This site asks a binder to cover greasy and charged groups with the same small surface. Aromatic and aliphatic side chains lie among glutamates, lysines and histidines, and a polar group that loses its water generally needs a new partner in return. The target is a protein-glutamate methylesterase from Bacteriovorax, possibly a single domain of it, and the binder is a 64-residue minibinder.

Target sequence: MKHHKPHIKAIFVGASAGGVTALNALFKSLPENFTIPMIVVLHLGEHQFIPNAFYAPPGITLKEADEKEPIMPRHIYFAPADYHLLVEHDFTFSLSTEEKVQYARPSLDITMETAAEAYKSSLLGIVLTGANEDGAHGLWTIKQFKGLAITQDPRDAEYPTMPQAAFNKAKADYVMSIKEMSTFLAGLEGTL

Starting binder: MTLEEFLREYPQYEDEFYEWGWAPRPELGGLSRYQVLRQQHPGKTYFQIRRIAIADFLAEVEAR

Structure prediction before any mutation:
Amino acid sequence: MKHHKPHIKAIFVGASAGGVTALNALFKSLPENFTIPMIVVLHLGEHQFIPNAFYAPPGITLKEADEKEPIMPRHIYFAPADYHLLVEHDFTFSLSTEEKVQYARPSLDITMETAAEAYKSSLLGIVLTGANEDGAHGLWTIKQFKGLAITQDPRDAEYPTMPQAAFNKAKADYVMSIKEMSTFLAGLEGTL
Amino acid sequence: MTLEEFLREYPQYEDEFYEWGWAPRPELGGLSRYQVLRQQHPGKTYFQIRRIAIADFLAEVEAR
């Protein structure tokens, strides 16, 4: 094996409190040739996520995921407000309002669990800053399907609760600052 | 039963349920119980399958 470039076909990134700043820092550091699709769940309570609040790296489309849309290279997809975002086995999205209002906590977990089952060892899961424990079970599930797991270094996270809980549950493969993640992501495609 | 109802009534089983349902199992050819349920129930949603998983898990616990 050439050395240890995991074969990653999709990246999940989850965050809550502090997530806008953390995600923008990450996006600004992506190379413009970056092709791996990213699936983002940013849960800030009832506030609707708006993609225009985020830096769009050159050559990458930033949008909300649509029902039945295929997951394409050079895209960063955000889960829309008021829906759970699921990844299907045919690598398309589906949107569901089932168990929505009372169950915001599983929203990172649901996307992560369905993505893990679809992408298996080709999924990288990343849990960033946040004030609750959503994403901990999802990151554990990603590892059960042999995906790669990264949590933000709690010393780097504005709100360390979420990445710490995910690490404790899943024993992430790496603990990284945003800067370290940016370097790691740039190396995934192996053309440098 | 939804996951929220399950966790409210059976919080002591949260970690066990996740491991029971989602850990790959050699006896299932490397599949998880969730994956087997999905194969058995084509056309059911993720949430419907999870409700089936909860019912199956509780039946196993009750039989102990």
């Amino acid at each position: 094996m050439k050395h240890h470039k995991p074969h990653i076909k999709a990246i999940f990134v989850g965050a809550s409190a502090g997530g806008v700043t953390a995600l923008n820092a990450l996006f600004k550091s992506l190379p413009e040739n970056f092709t791996i699709p990213m699936i983002v769940v940013l849960h800030l309570g009832e506030h609707q996520f708006i993609p225009n609040a985020f830096y769009a790296p050159p050559g990458i489309t930033l949008k909300e995921a649509d029902e039945k849309e295929p997951i394409m290279p050079r895209h960063i997809y955000f889960a829309p407000a008021d829906y759970h975002l699921l990844v299907e086995h045919d690598f398309t999205f589906s949107l569901s309002t089932e168990e929505k209002v009372q169950y915001a906590r599983p929203s990172l977990d649901i996307t992560m669990e369905t993505a893990a089952e679809a992408y298996k060892s080709s999924l990288l899961g990343i849990v960033l800053t946040g004030a609750n424990e959503d994403g901990a079970h999802g990151l554990w599930t990603i590892k059960q399907f042999k995906g790669l797991a990264i949590t933000q270094d709690p010393r780097d996270a504005e709100y360390p609760t979420m990445p710490q809980a995910a690490f404790n549950k899943a024993k992430a493969d790496y603990v990284m600052s945003i800067k370290e993640m940016s370097t790691f992501l740039a190396g995934l495609e192996g053309t440098l | 039963m939804t996951l929220e109802e399950f966790l409210r009534e059976y919080p002591q089983y949260e970690d066990e349920f996740y491991e029971w349902g989602w850990a790959p199992r050699p006896e299932l050819g490397g599949l998880s119980r969730y994956q087997v349920l999905r194969q058995q129930h084509p056309g059911k949603t993720y949430f419907q399958i999870r409700r089936i998983a909860i019912a199956d898990f509780l039946a196993e616990v009750e039989a102990r």

All structures and outcomes here are computed rather than measured, with each effect judged by comparing predicted interfaces.

At the start, the binder's second helix lies against the target's His137 and Trp140, its third against Glu117 and Phe145, and its fourth against Leu86, Ile110 and a loop carrying Glu98 and Glu99. Each candidate is made from the best design so far, called the template, and compared with it.

## Candidate 1: L3I

L3I is predicted to weaken binding. The binder's Leu3, in the first helix, only grazes the target's Glu99, and isoleucine does the same, so the contacts do not explain the loss. Branching at the beta carbon may suit this helix less well. Leucine stays.

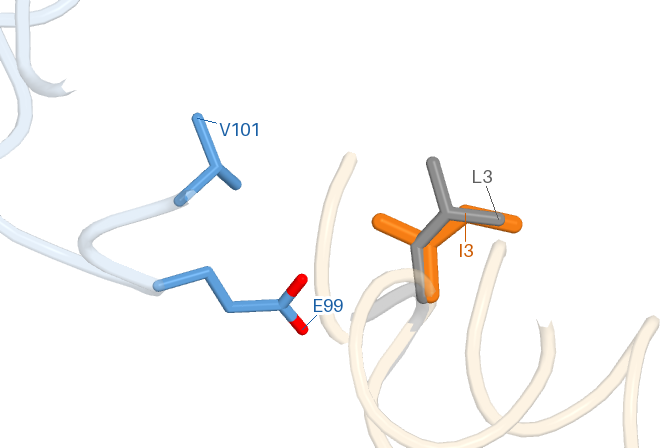
L3I beside the target's Glu99 and Val101, with the old side chain gray, the new one orange and target residues blue. Here and below, any dashes link polar atoms that lie close in one sampled model; the description keeps to bonds found in a majority of the models.

## Candidate 2: F47H

F47H is predicted to weaken binding sharply. In the binder's fourth helix, Phe47 rests against the target's His84, Glu98, Glu99 and Ile110. With histidine there, the binder has no reliable placement, so no new contacts can be read. A smaller, more polar ring probably fills this space poorly. Phe47 is retained.

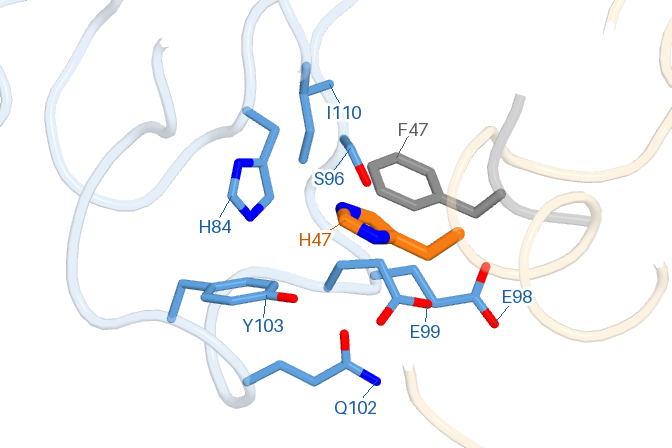
F47H with target residues including His84, Glu98, Glu99 and Ile110.

## Candidate 3: R50I

With R50I, predicted binding strengthens. The binder's Arg50, in the fourth helix, forms a salt bridge with the target's Glu99, whereas isoleucine makes no lasting target contact. Glu99 now hydrogen-bonds to the backbone of binder residues 3 and 4. The binder's Glu19 also gains a salt bridge with the target's Lys169, while its Tyr34 leaves Glu117.

The benefit seems indirect: removing the arginine may free Glu99 to find other partners. This candidate becomes the template.

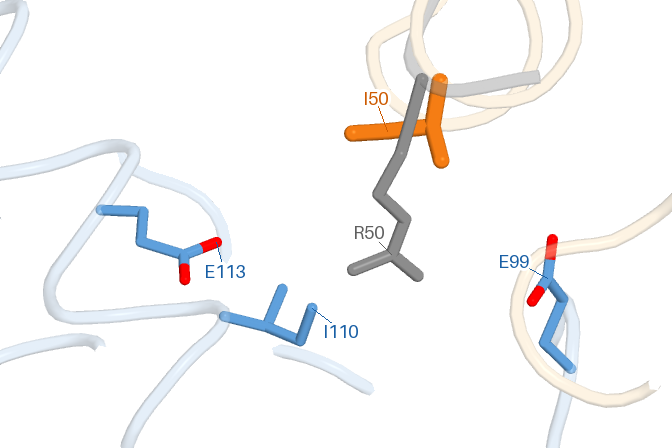
R50I near the target's Glu99, Ile110 and Glu113.

## Candidate 4: E19V

Binding is predicted to weaken with E19V. The binder's Glu19, in the second helix, both leans on the target's Trp140 and pairs with Lys169. Valine preserves the contact with the ring but has no charge to offer the lysine, which plausibly accounts for the loss. The template keeps glutamate.

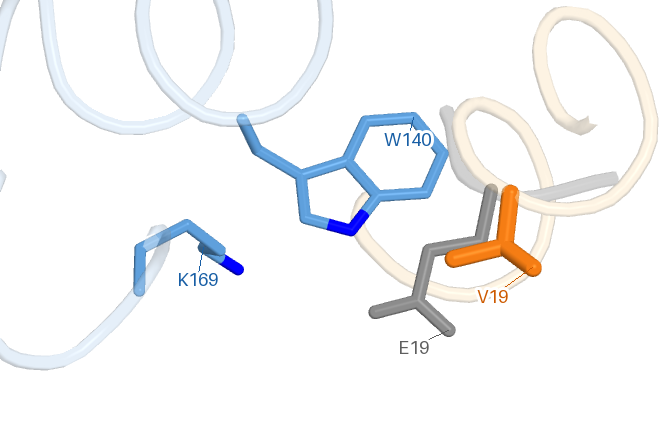
E19V with the target's Trp140 and Lys169.

## Candidate 5: S32N

S32N is predicted to strengthen binding. The binder's Ser32 sits in a loop with no persistent target contact, and asparagine just brushes the target's Phe145. Nearby, the binder's Tyr34 returns to the target's Glu117 as its Trp22 leaves that residue. So faint a new contact explains little, and a small adjustment of the loop may matter more. Asn32 is carried forward.

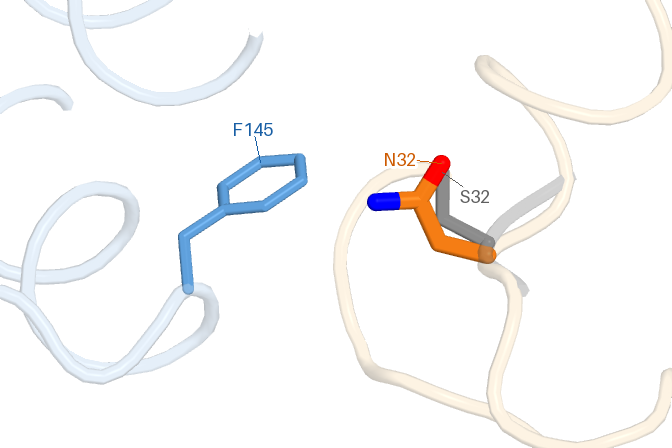
S32N beside the target's Phe145.

## Candidate 6: E14R/N32S/Q35E

Together, E14R/N32S/Q35E are predicted to weaken binding greatly. In the binder's second helix, Arg14 keeps the hydrogen bond and packing that glutamate has with the target's His137. Ser32, like asparagine, skims Phe145, and the binder's Trp22 regains contact with Glu117.

In the third helix, Gln35 lies against the target's Phe145. Glu35 keeps that contact and adds a salt bridge with Lys120, but also presses against the like-charged Glu117. Repulsion, the charge reversal at position 14 and the loss of Asn32 could each contribute, and this candidate cannot separate them. None of the edits is kept.

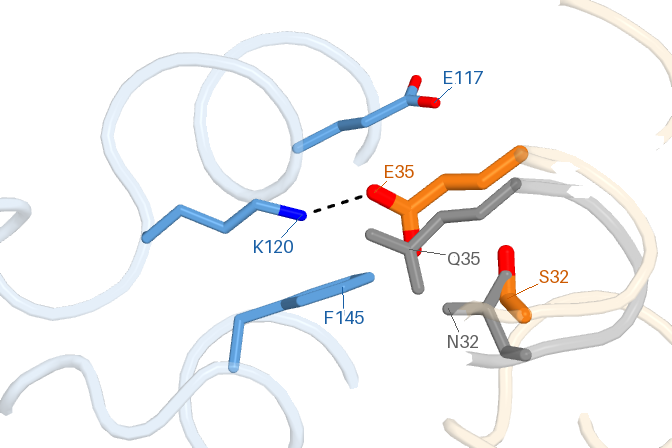
Q35E and N32S with the target's Glu117, Lys120 and Phe145.

## Candidate 7: Q48E

Q48E leaves predicted binding about the same. The binder's Gln48, in the fourth helix, lies at the very edge of the target's Glu98, and glutamate makes no consistent contact. A negative charge is apparently tolerated when it can stay clear of the acidic loop. The template is unchanged.

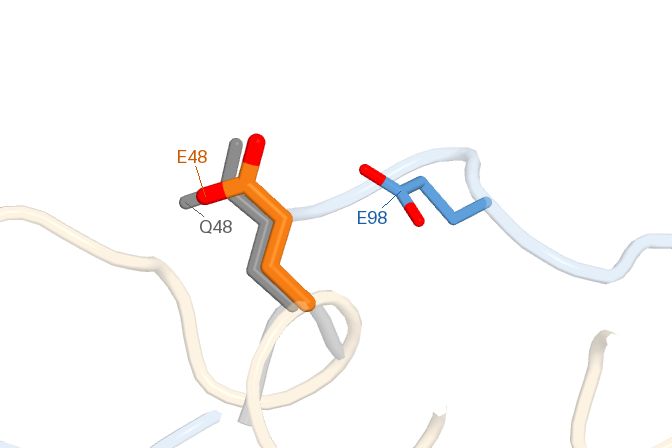
Q48E near the target's Glu98.

## Candidate 8: F47Q

A large weakening of binding is predicted for F47Q. The binder's Gln47 hydrogen-bonds to the target's Ser96 and still touches Glu98, but gives up the phenylalanine's packing against His84, Glu99 and Ile110. The binder's backbone bonds to Glu99 also disappear, as does the contact of its Trp22 with Glu113, although its Tyr34 gains a hydrogen bond to Glu117.

Histidine and glutamine both fare badly here, which suggests that polar bonding cannot replace a broad nonpolar ring. Phe47 stays.

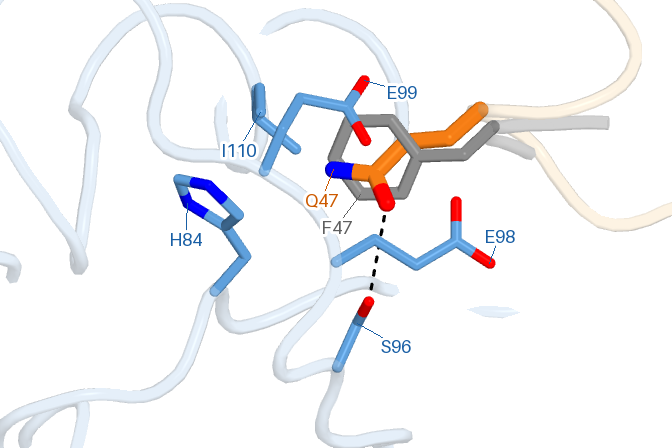
F47Q among the target's His84, Ser96, Glu98, Glu99 and Ile110.

## Candidate 9: E14R

On its own, E14R is predicted to weaken binding. The binder's Glu14 packs against and hydrogen-bonds to the target's His137, whereas arginine here leaves the histidine and only grazes Asp109. Arginine does reach His137 in candidate 6, so lost contact may not be the whole reason: an acid may simply be the better partner for a histidine. Glu14 is kept.

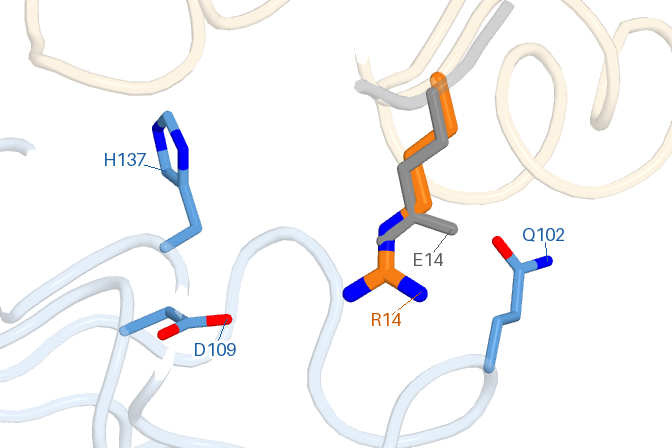
E14R with the target's Gln102, Asp109 and His137.

## Candidate 10: E4K/N32F/Q35L

For E4K/N32F/Q35L, the prediction is much weaker binding. In the template, the backbone of the binder's Glu4 bonds to the target's Glu99, while Asn32 lightly touches Phe145 and Gln35 packs against it. The variant has no dependable bound arrangement to inspect. Hydrophobic side chains might seem natural neighbors for Phe145, but these arrive with a charge reversal in the first helix, so no single edit can be blamed. All are discarded.

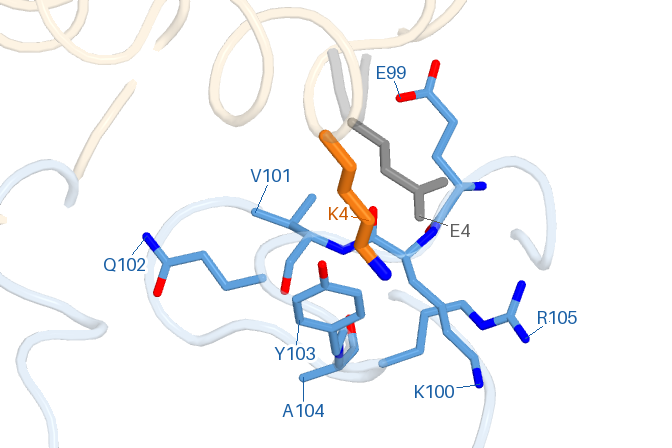
E4K, with the variant laid onto the earlier design's pose, beside the target's stretch from Glu99 to Arg105.

## Candidate 11: D15N

D15N makes little difference to predicted binding. In the template, the binder's Asp15, in the second helix, hydrogen-bonds to the target's His137. Asparagine makes only glancing contact with His137 and Lys169, while the binder's Phe47 picks up Ser96. The aspartate's charge and hydrogen bond appear dispensable in this setting, but with nothing gained, Asp15 remains.

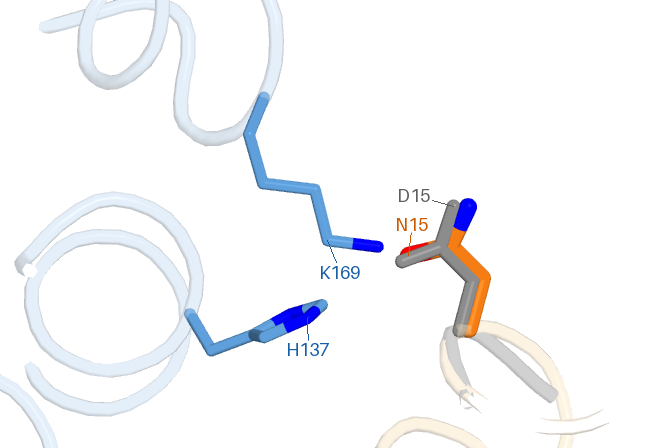
D15N with the target's His137 and Lys169.

## Candidate 12: L3Y

Predicted binding holds roughly steady with L3Y. The binder's residue 3 keeps its backbone hydrogen bond to the target's Glu99, a bond that needs no particular side chain. The tyrosine ring adds packing against Val101, while the binder's Trp22 loses touch with Glu113. These changes may offset each other, and Leu3 stays.

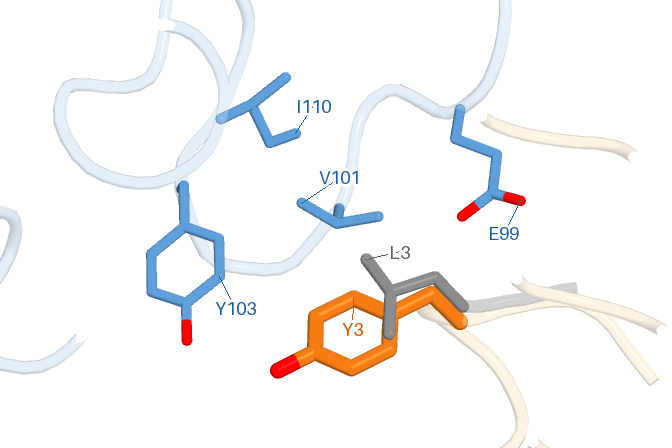
L3Y near the target's Glu99, Val101, Tyr103 and Ile110.

## Candidate 13: A23V/Q35E/I50R

The combination A23V/Q35E/I50R is predicted to strengthen binding. In a binder loop, Ala23 hardly reaches the target's Trp140, whereas the larger valine settles against it. Glu35 retains the contact with Phe145, adds packing against Glu117 and forms a salt bridge with Lys120, without the close approach of like charges seen in candidate 6.

Arg50 restores the salt bridge to the target's Glu99 that isoleucine cannot make, and the backbone bonds from binder residues 3 and 4 vanish. The binder's Tyr46 gains Leu86 and its Phe47 gains Ser96, while its Tyr34 leaves Glu117.

No edit can be credited alone. Since R50I is favorable earlier, the other edits may be outweighing a cost of arginine, or its value may depend on context. This candidate becomes the template.

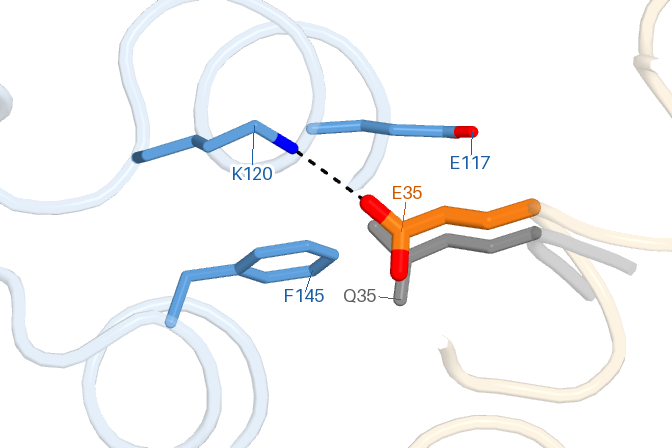
Q35E with the target's Glu117, Lys120 and Phe145.

## Candidate 14: T2R

T2R has essentially no effect on predicted binding. Near the binder's amino terminus, threonine and arginine both rest against the target's Glu99. The added positive charge forms no salt bridge, a reminder that opposite charges need not pair just because they are close. Thr2 is retained.

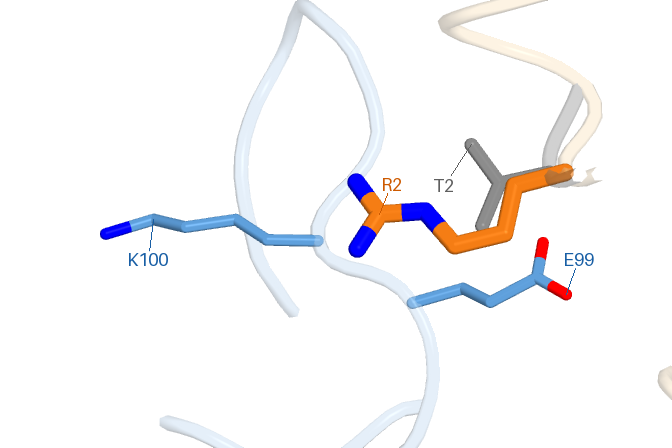
T2R beside the target's Glu99 and Lys100.

## Candidate 15: L3N/E35N/T45W

L3N/E35N/T45W is predicted to weaken binding severely. In the template, the binder's Leu3 grazes the target's Glu99, Glu35 pairs with Lys120 while touching Glu117 and Phe145, and the loop residue Thr45 hydrogen-bonds to Glu98. The variant cannot be placed with confidence. Removing the charge at position 35 and putting a bulky ring in place of a small hydroxyl side chain are both plausible causes, but neither is isolated. The template stands.

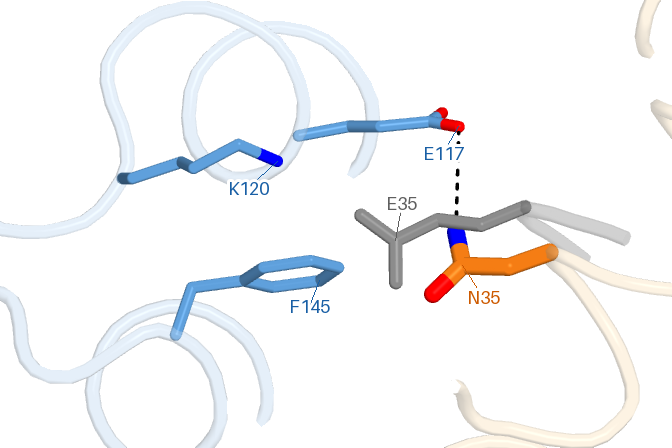
E35N with the target's Glu117, Lys120 and Phe145.

## Candidate 16: N32F

Much weaker binding is predicted for N32F. Where the binder's Asn32 just brushes the target's Phe145, phenylalanine packs against both Gln144 and Phe145. The binder's Tyr18 also gains Trp140, and its Tyr34 gains Glu117. However, its Trp22 loses contact with Glu113, Thr141 and Phe145. The new ring probably displaces a more valuable one, and it may also contribute to the result of candidate 10. Asn32 stays.

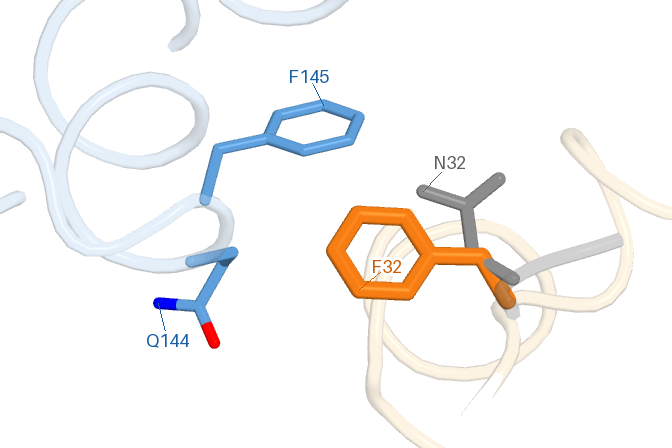
N32F with the target's Gln144 and Phe145.

## What this target wants

The best design overall is candidate 13, which has a confidently modelled interface and is predicted to bind far more strongly than the start. Its net edits are A23V/S32N/Q35E, since position 50 has returned to arginine.

Final binder: MTLEEFLREYPQYEDEFYEWGWVPRPELGGLNRYEVLRQQHPGKTYFQIRRIAIADFLAEVEAR

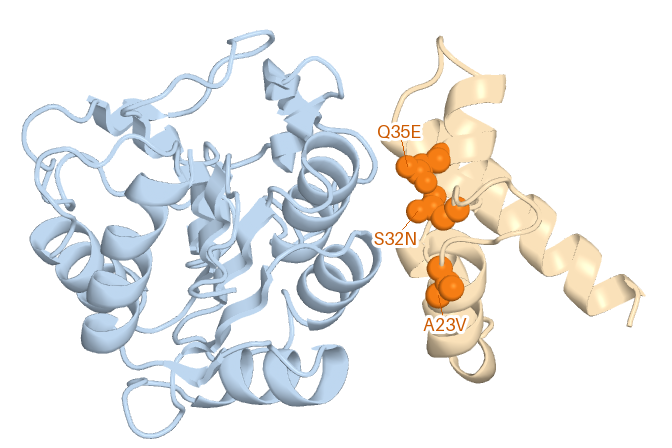
The final complex, with the target pale blue, the binder pale orange and side chains that differ from the start as orange spheres.

The predictions favor aromatic packing on both sides of the site. The clearest case is the binder's Phe47, which covers the target's His84, Leu86 and Ile110. Beside it, Tyr46 packs against Leu86, Ile110 and Thr114 and hydrogen-bonds to Glu113. On the other side, the binder's Trp22 meets Trp140, Thr141 and Phe145, with Val23 also on Trp140 and Tyr18 on His137. Tyr18, Trp22 and Tyr46 are never edited, so their importance is inferred from contacts.

Around these rings, the predictions favor glutamate at binder positions 14 and 19, near the target's His137 and Trp140, and a modest polar asparagine at 32. The best design also pairs its Glu35 with the target's Lys120, Arg38 with Glu117, Thr45 with Glu98, and Arg50 and Arg51 with Glu99, though position 50 also does well with isoleucine. Binder positions 2, 15 and 48 tolerate the replacements tried, and position 3 accepts tyrosine better than isoleucine.

The changes to avoid, by these predictions, are a polar side chain at 47, arginine at 14, valine at 19 and a bulky ring at 32, where extra contact comes at the expense of the packing around the binder's Trp22.